Mutating a minibinder against a DUF3102 domain

The target, a DUF3102 domain-containing protein from Bacillales: MAGEAIFEIGRRLKHVKENDLAHGEFGKWLADVEIDKYEASRYIKVYDEASKGKLVTSANLGLTALHLIATLPPEQREQTHTTAKGEEKKPEDMTVKELRQLKKALKAEKEARERAESQRDME

The starting binder, 82 residues long: SRIEEELGETIFLIYFHEFQEAVETVRASESSDDDDDDDDEEEEERQFRRFRRRIRRRLNVLRRSFGGNDELERFLRFMDRQ

Structure prediction before any mutation:
Amino acid sequence: MAGEAIFEIGRRLKHVKENDLAHGEFGKWLADVEIDKYEASRYIKVYDEASKGKLVTSANLGLTALHLIATLPPEQREQTHTTAKGEEKKPEDMTVKELRQLKKALKAEKEARERAESQRDME
Amino acid sequence: SRIEEELGETIFLIYFHEFQEAVETVRASESSDDDDDDDDEEEEERQFRRFRRRIRRRLNVLRRSFGGNDELERFLRFMDRQ
């Protein structure tokens, strides 16, 4: 239920946004009905990635979890990763807390690698 | 226009989904009666009533912005029964 509703909401929001006849009114409409524009963007991102076959949606995953997975590079979305507690899980099996920790760890690893590469280039 | 109608329908789906999740949460906590005093149950009921009022305000904004329809009116009645 949740995953199917999330996908359909995203599909509709994207269609409305792309067909906004007055361009720029979409954000104003969202504010008028008290929908957070960042929440709307999360729905649309999830729909975009799922429709491209790059994101597996599941009835057990909510919007926040699906969006966190969608912000990972596609190759990392299906990989097994080690959680902070040492468990081996795919992102689709993680909690929101675990996904946030994973995203932070992957960003830190990427930045550390880039620093090491820059130091070697200077030598 | 048709695009405005689609937006209104989509916002309705978001509100409906949010309300359904809240009802399911309350129903789950009610089925797990504890031996503690009444304070926790009263607070949960107050929180649910606040949330219901918030969703009702949002639906009234939606009605003014995009017009009412039968689905919106049925949802308002459903909420009042919860």

The binder lays its first helix across a largely hydrophobic patch of the target that includes I9, L13, V16, W29, V33 and I35, with R12, H15, E34 and E39 offering polar partners. Its second helix adds contacts around target V33 and E34. All structures and binding effects here come from computation, not measurement. Each mutant is compared with the parent sequence, meaning the best design so far, and mutations always refer to the binder.

In the first helix, L7 rests on target V16 and W29, H17 has no steady partner, and E18 lies near the like-charged target E39. Does L7->K + H17->Y + E18->Q make a better binder? Yes, it is predicted to, and this mutant becomes the parent sequence. K7 keeps the old contacts, Y17 reaches target I6 and I9, and Q18 hydrogen bonds to target E39. Added packing and relief of charge repulsion are plausible reasons, though the three mutations share the credit.

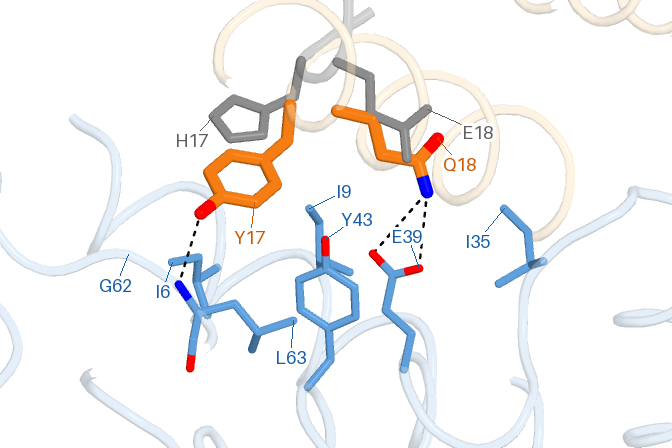
H17->Y and E18->Q near target I6, I9 and E39, with old side chains gray, new ones orange and target residues blue. Throughout, dashed lines are the polar contacts of just the one model drawn; some don't hold up in repeat predictions, and the text doesn't count them.

Binder I3 touches target V16, while Y15 lies against target I35 and hydrogen bonds to the backbone of V33. Assume I3->D + Y15->W were introduced: is binding predicted to drop? Yes, steeply, and the mutant has no reliable bound arrangement. A charge beside a nonpolar residue or a bulkier ring lacking the hydroxyl could be responsible.

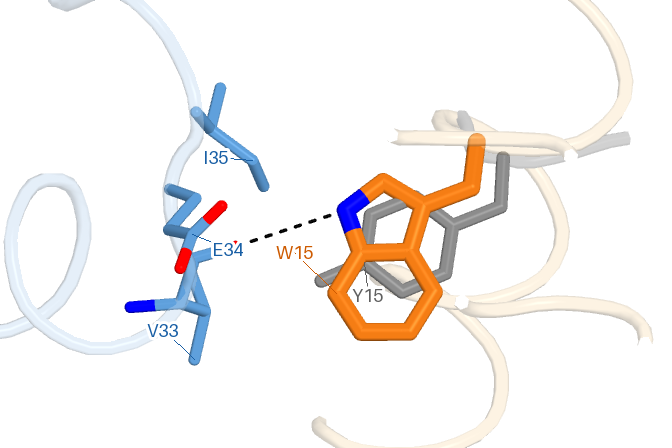
Y15->W beside target V33, E34 and I35.

Binder E6 hydrogen bonds to target H15 and leans on H15 and V16. In the second helix, R54 has no lasting contact and R58 forms a salt bridge with target E34. Is E6->L + R54->S + R58->Y worse at binding than the parent sequence? Yes, it is predicted to be worse, with its placement uncertain. Giving up charged partners for both target H15 and E34 may explain this.

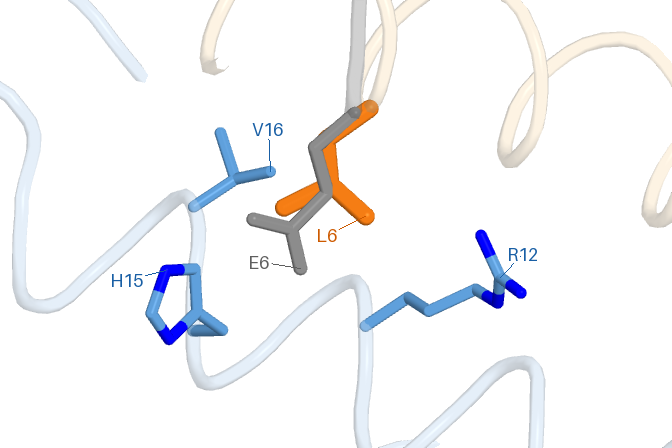
E6->L with target R12, H15 and V16.

L13 of the binder's first helix sits against target I9. Does L13->A help, hurt or do nothing? It hurts predicted binding. Alanine only grazes I9, and binder E6 loses touch with target V16. A methyl group is probably too short to cover this hydrophobic spot.

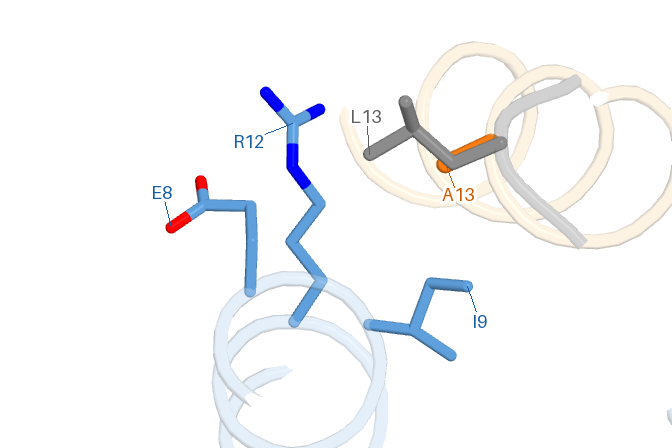
L13->A with target E8, I9 and R12.

Binder Q18 hydrogen bonds to target E39. If you tried Q18->H, what would you anticipate? The prediction is a decline, with no dependable model of the complex. Histidine can also donate a hydrogen bond, but its rigid ring may not reach the way glutamine's flexible amide does.

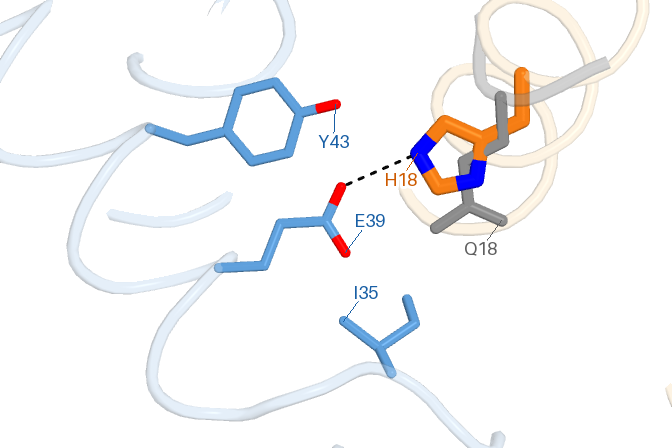
Q18->H near target I35, E39 and Y43.

I11, in the binder's first helix, nestles against target W29 and V33. Does I11->L improve the binder? Yes, by prediction, and it joins the parent sequence. Leucine touches the same residues, while binder Y15 loses its hydrogen bond and R58 its packing on target E34, so the contacts do not explain the gain. Leucine may simply fit better, or favor the helix more than the beta-branched isoleucine does.

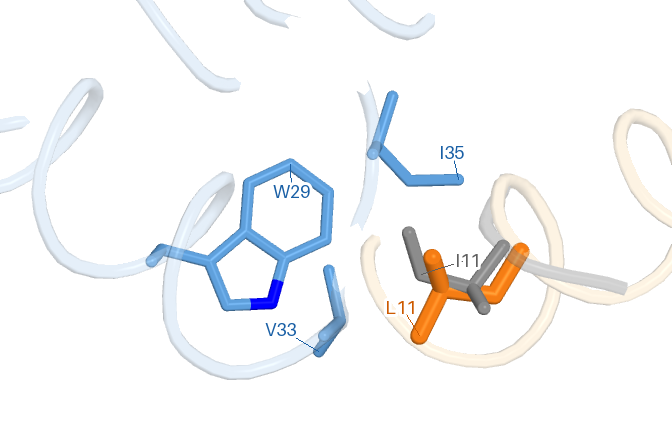
I11->L against target W29, V33 and I35.

Along that helix, I3 meets target V16, K7 meets V16 and W29, and L11 meets W29 and V33. Suppose I3->N + K7->A + L11->K were made: is binding predicted to fall? Yes, a long way. N3 merely brushes target D20 and W29, A7 shifts to W29 and V33, and K11 touches V33 and I35, hydrogen bonding to the V33 backbone. The binder's E6 hydrogen bond and R58 salt bridge both disappear. Together the mutations probably strip too much nonpolar surface from this face.

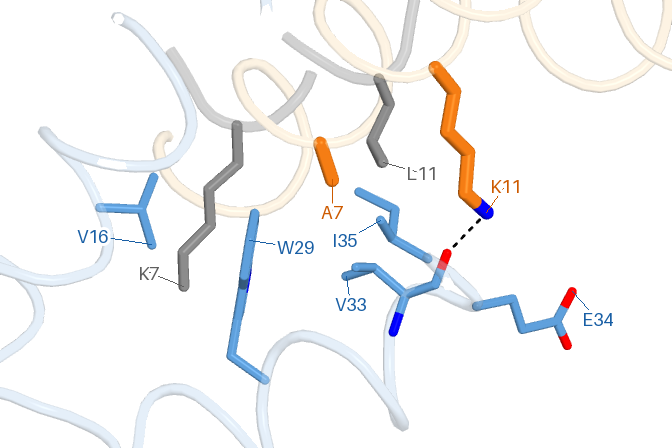
L11->K and K7->A with target V16, W29, V33 and I35.

D80, in the binder's third helix, has no steady contact with the target. Is D80->A a weaker binder than the parent sequence? Yes, it is predicted to be far weaker. A80 makes no contact either. Elsewhere, the salt bridge to target E34 passes from binder R58 to R57, L11 gains target I35, and Y15 regains its hydrogen bond. None of this accounts for the loss, which might arise within the binder's own fold.

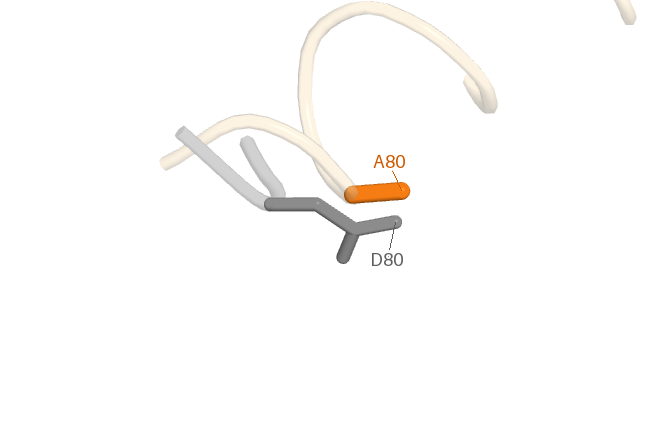
D80->A, with no target residue close enough to draw.

D39, in the binder's second helix, also stays clear of the target. How would you rate D39->P? As neutral in the prediction, so the parent sequence stays. Proline makes no contact, although binder I14 slips off target I35. Proline usually disrupts helices, but this acidic stretch may be loose enough to accept it.

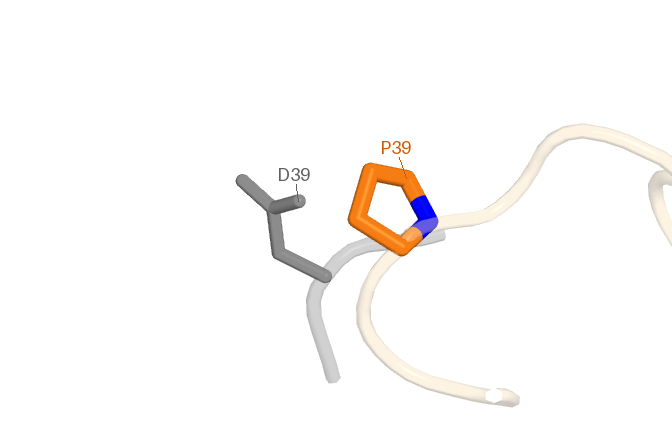
D39->P, too far from the target for any of its residues to appear.

Binder K7 lies across target V16 and W29. What would you expect from K7->L, which restores the starting residue? A decline in predicted binding. Leucine meets the same residues, and binder Y15 and R58 gain hydrogen bonds to the target's backbone, but I3 and E6 lose their packing around target H15 and V16. Lysine's slender stem may supply the nonpolar contact while letting this end of the helix sit closer.

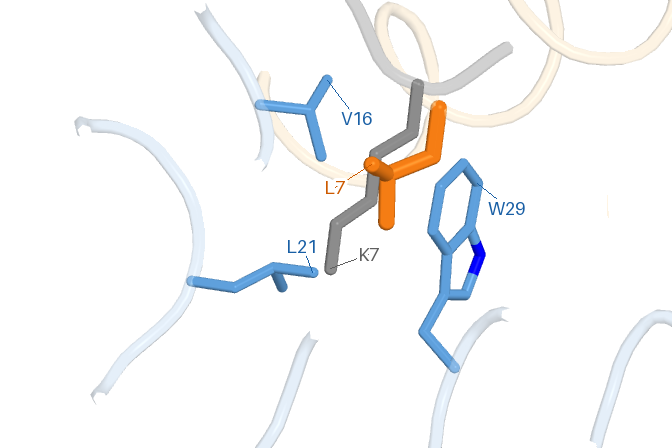
K7->L with target V16, L21 and W29.

With K7 still on target V16 and W29, and R58 paired with target E34, does K7->M + R58->P make a better binder? No, a far worse one is predicted, without a trustworthy bound position. Proline removes the salt bridge and probably distorts the second helix, but methionine's share cannot be separated out.

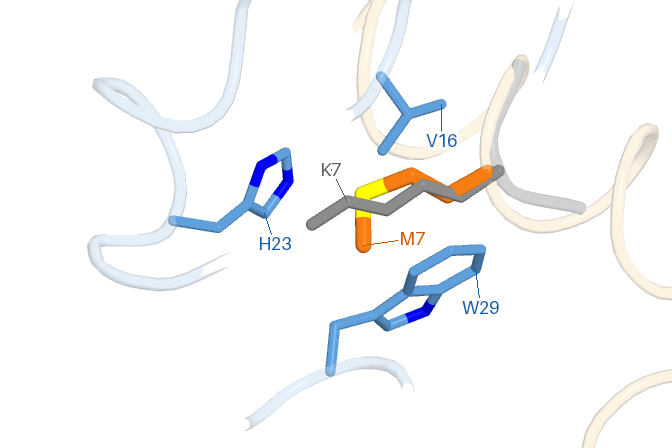
K7->M near target V16, H23 and W29.

Binder L11 is tucked against target W29 and V33. Assume L11->F were introduced: is binding predicted to drop? Yes, sharply, and the mutant cannot be placed with confidence. A space that takes isoleucine or leucine is probably too tight for an aromatic ring.

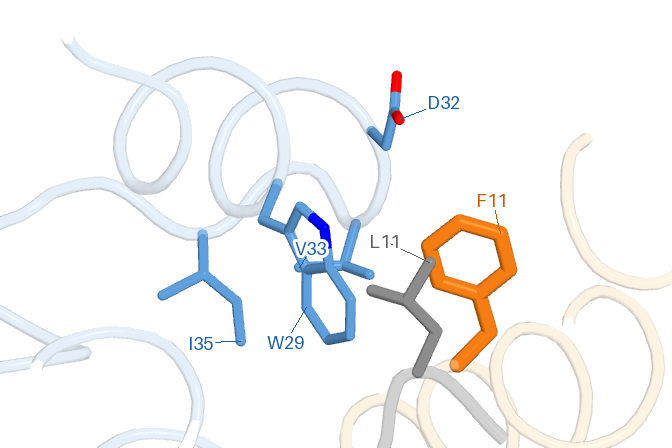
L11->F among target W29, D32, V33 and I35.

R58 links the binder's second helix to target E34 through a salt bridge. Is R58->K worse at binding than the parent sequence? No, it is predicted to be better, and it is carried forward. K58 hydrogen bonds to the backbone of E34, while neighboring binder R57 takes up the salt bridge. The smaller charged tip may let both residues engage this target loop.

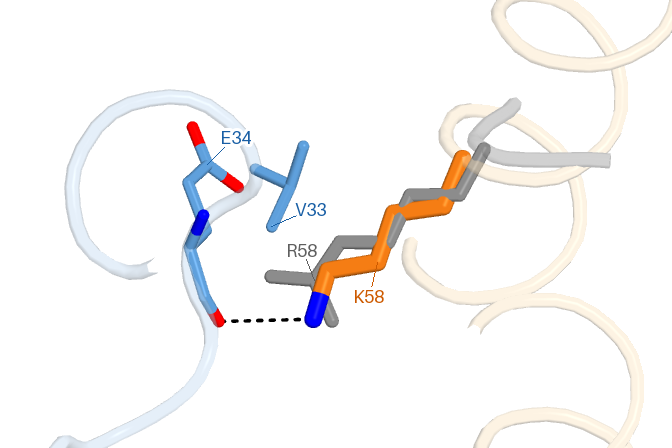
R58->K beside target V33 and E34.

T10, in the binder's first helix, contacts target R12 and L13. Is T10->L helpful, harmful or neutral? It is predicted to be harmful. Leucine keeps those contacts and adds target I9 and W29, but binder E6 stops packing against target H15 and V16. The larger side chain may prop the helix away, so touching more of the target need not help.

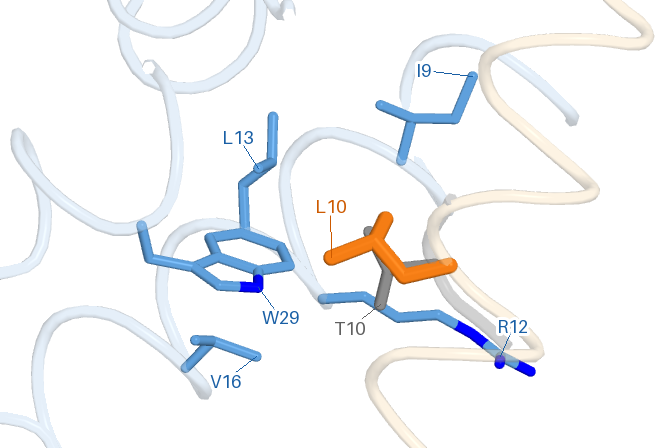
T10->L with target I9, R12, L13, V16 and W29.

T10 again starts against target R12 and L13, while E24 in the first helix and D80 in the third have no regular partners on the target. What would you anticipate from T10->I + E24->A + D80->A? A large predicted decline, with no convincing bound structure. D80->A was very costly alone, so this says little about the other two mutations.

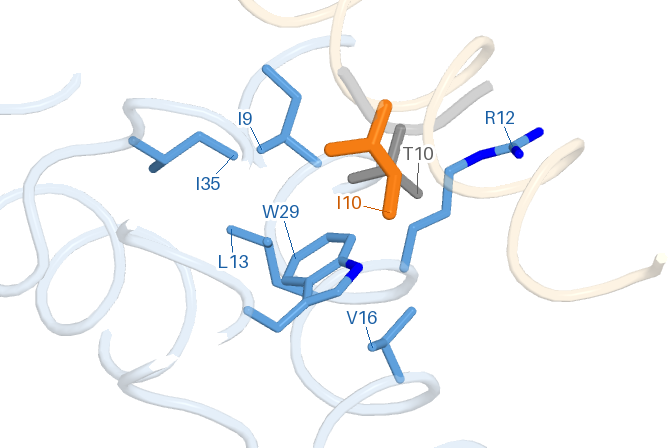
T10->I with target I9, R12, L13, V16, W29 and I35.

Neither F16 in the binder's first helix nor D36 in the following loop keeps contact with the target. Does F16->R + D36->P make a better binder? Yes, according to the prediction, and both enter the parent sequence. The new residues stay off the target too, but binder Y15 recovers its hydrogen bond to the target V33 backbone and its packing on I35. The effect is presumably indirect, perhaps from a more polar surface or a stiffer loop, and neither mutation is tried alone.

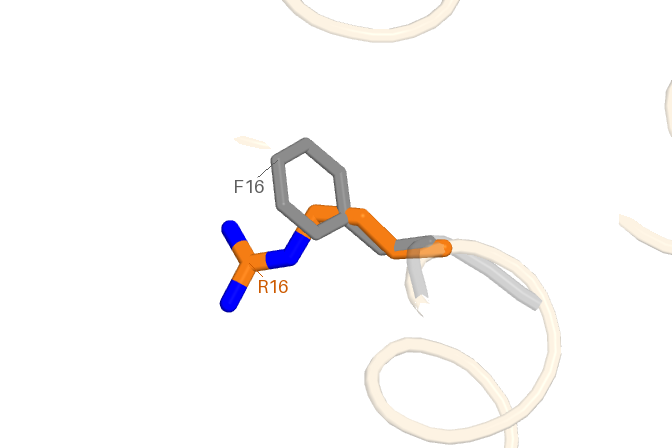
F16->R, with no target residue within drawing range.

Binder Y17 now lies among target A2, I6, I9, Y43 and L63, and hydrogen bonds to the L63 backbone. With Y17->V, is binding predicted to drop? Yes, it is. Valine retains only target I9. Binder L11 picks up target I35, but Y15 loses its contacts and K58 its backbone hydrogen bond. This pocket appears to need tyrosine's reach, and perhaps its hydroxyl.

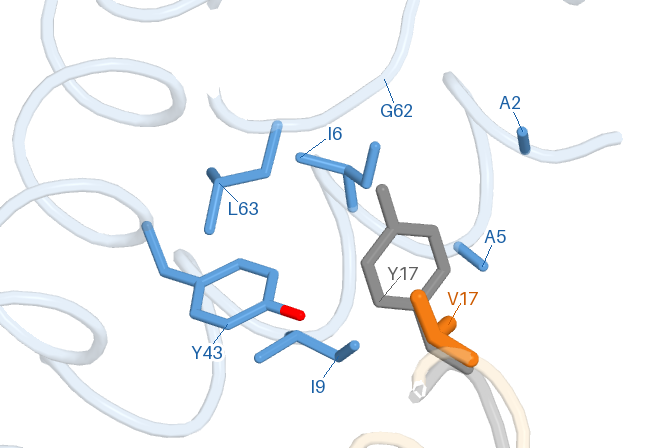
Y17->V with target A2, I6, I9, Y43 and L63.

Binder L11 still rests on target W29 and V33. Is L11->E worse at binding than the parent sequence? Yes, far worse by prediction, and no credible complex emerges. Burying a carboxylate against these nonpolar side chains would probably cost it water without offering a compensating partner.

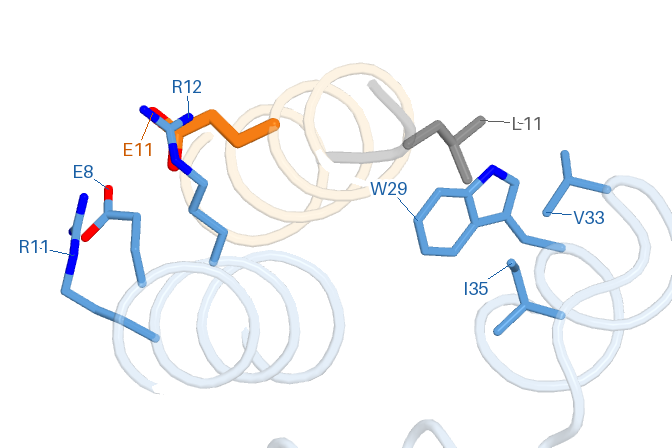
L11->E, laid onto the earlier design's pose, near target W29, V33 and I35.

The best design overall carries L7->K + I11->L + F16->R + H17->Y + E18->Q + D36->P + R58->K. It is predicted to bind far better than the starting binder, and its interface is modelled with confidence.

Its sequence: SRIEEEKGETLFLIYRYQFQEAVETVRASESSDDDPDDDDEEEEERQFRRFRRRIRRKLNVLRRSFGGNDELERFLRFMDRQ

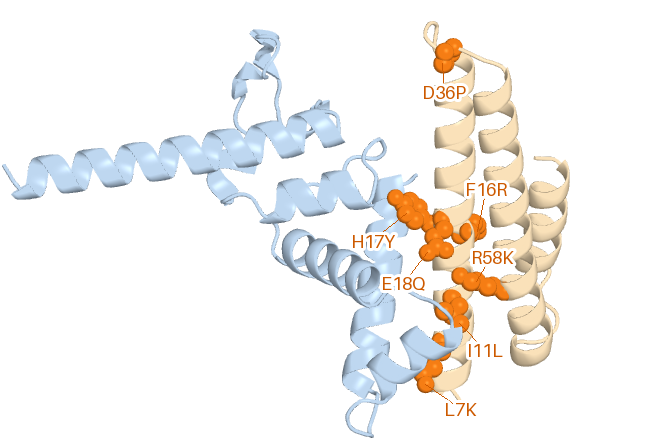
The final complex, with the target pale blue, the binder pale orange and side chains that differ from the start as orange spheres.

What does this target want from a binder? The predictions favor a first helix with closely fitted side chains: leucine at binder position 11 against target W29 and V33, leucine at 13 on target I9, a small threonine at 10, and lysine at 7 across target V16 and W29. Tyrosine at 17 suits the pocket by target Y43 and L63. Binder I3, I14 and Y15 complete the packing, though none is tested alone.

Around this core, the predictions favor glutamine at 18 facing target E39, and K58 with R57 at target E34. The best design also keeps E6 on target H15 and E9 paired with target R12. They disfavor an aromatic ring or a charge at 11, leucine at 7 or 10, short side chains at 13 or 17, and histidine at 18. Residues off the interface matter too: the predictions favor keeping D80, and R16 and P36 as a pair.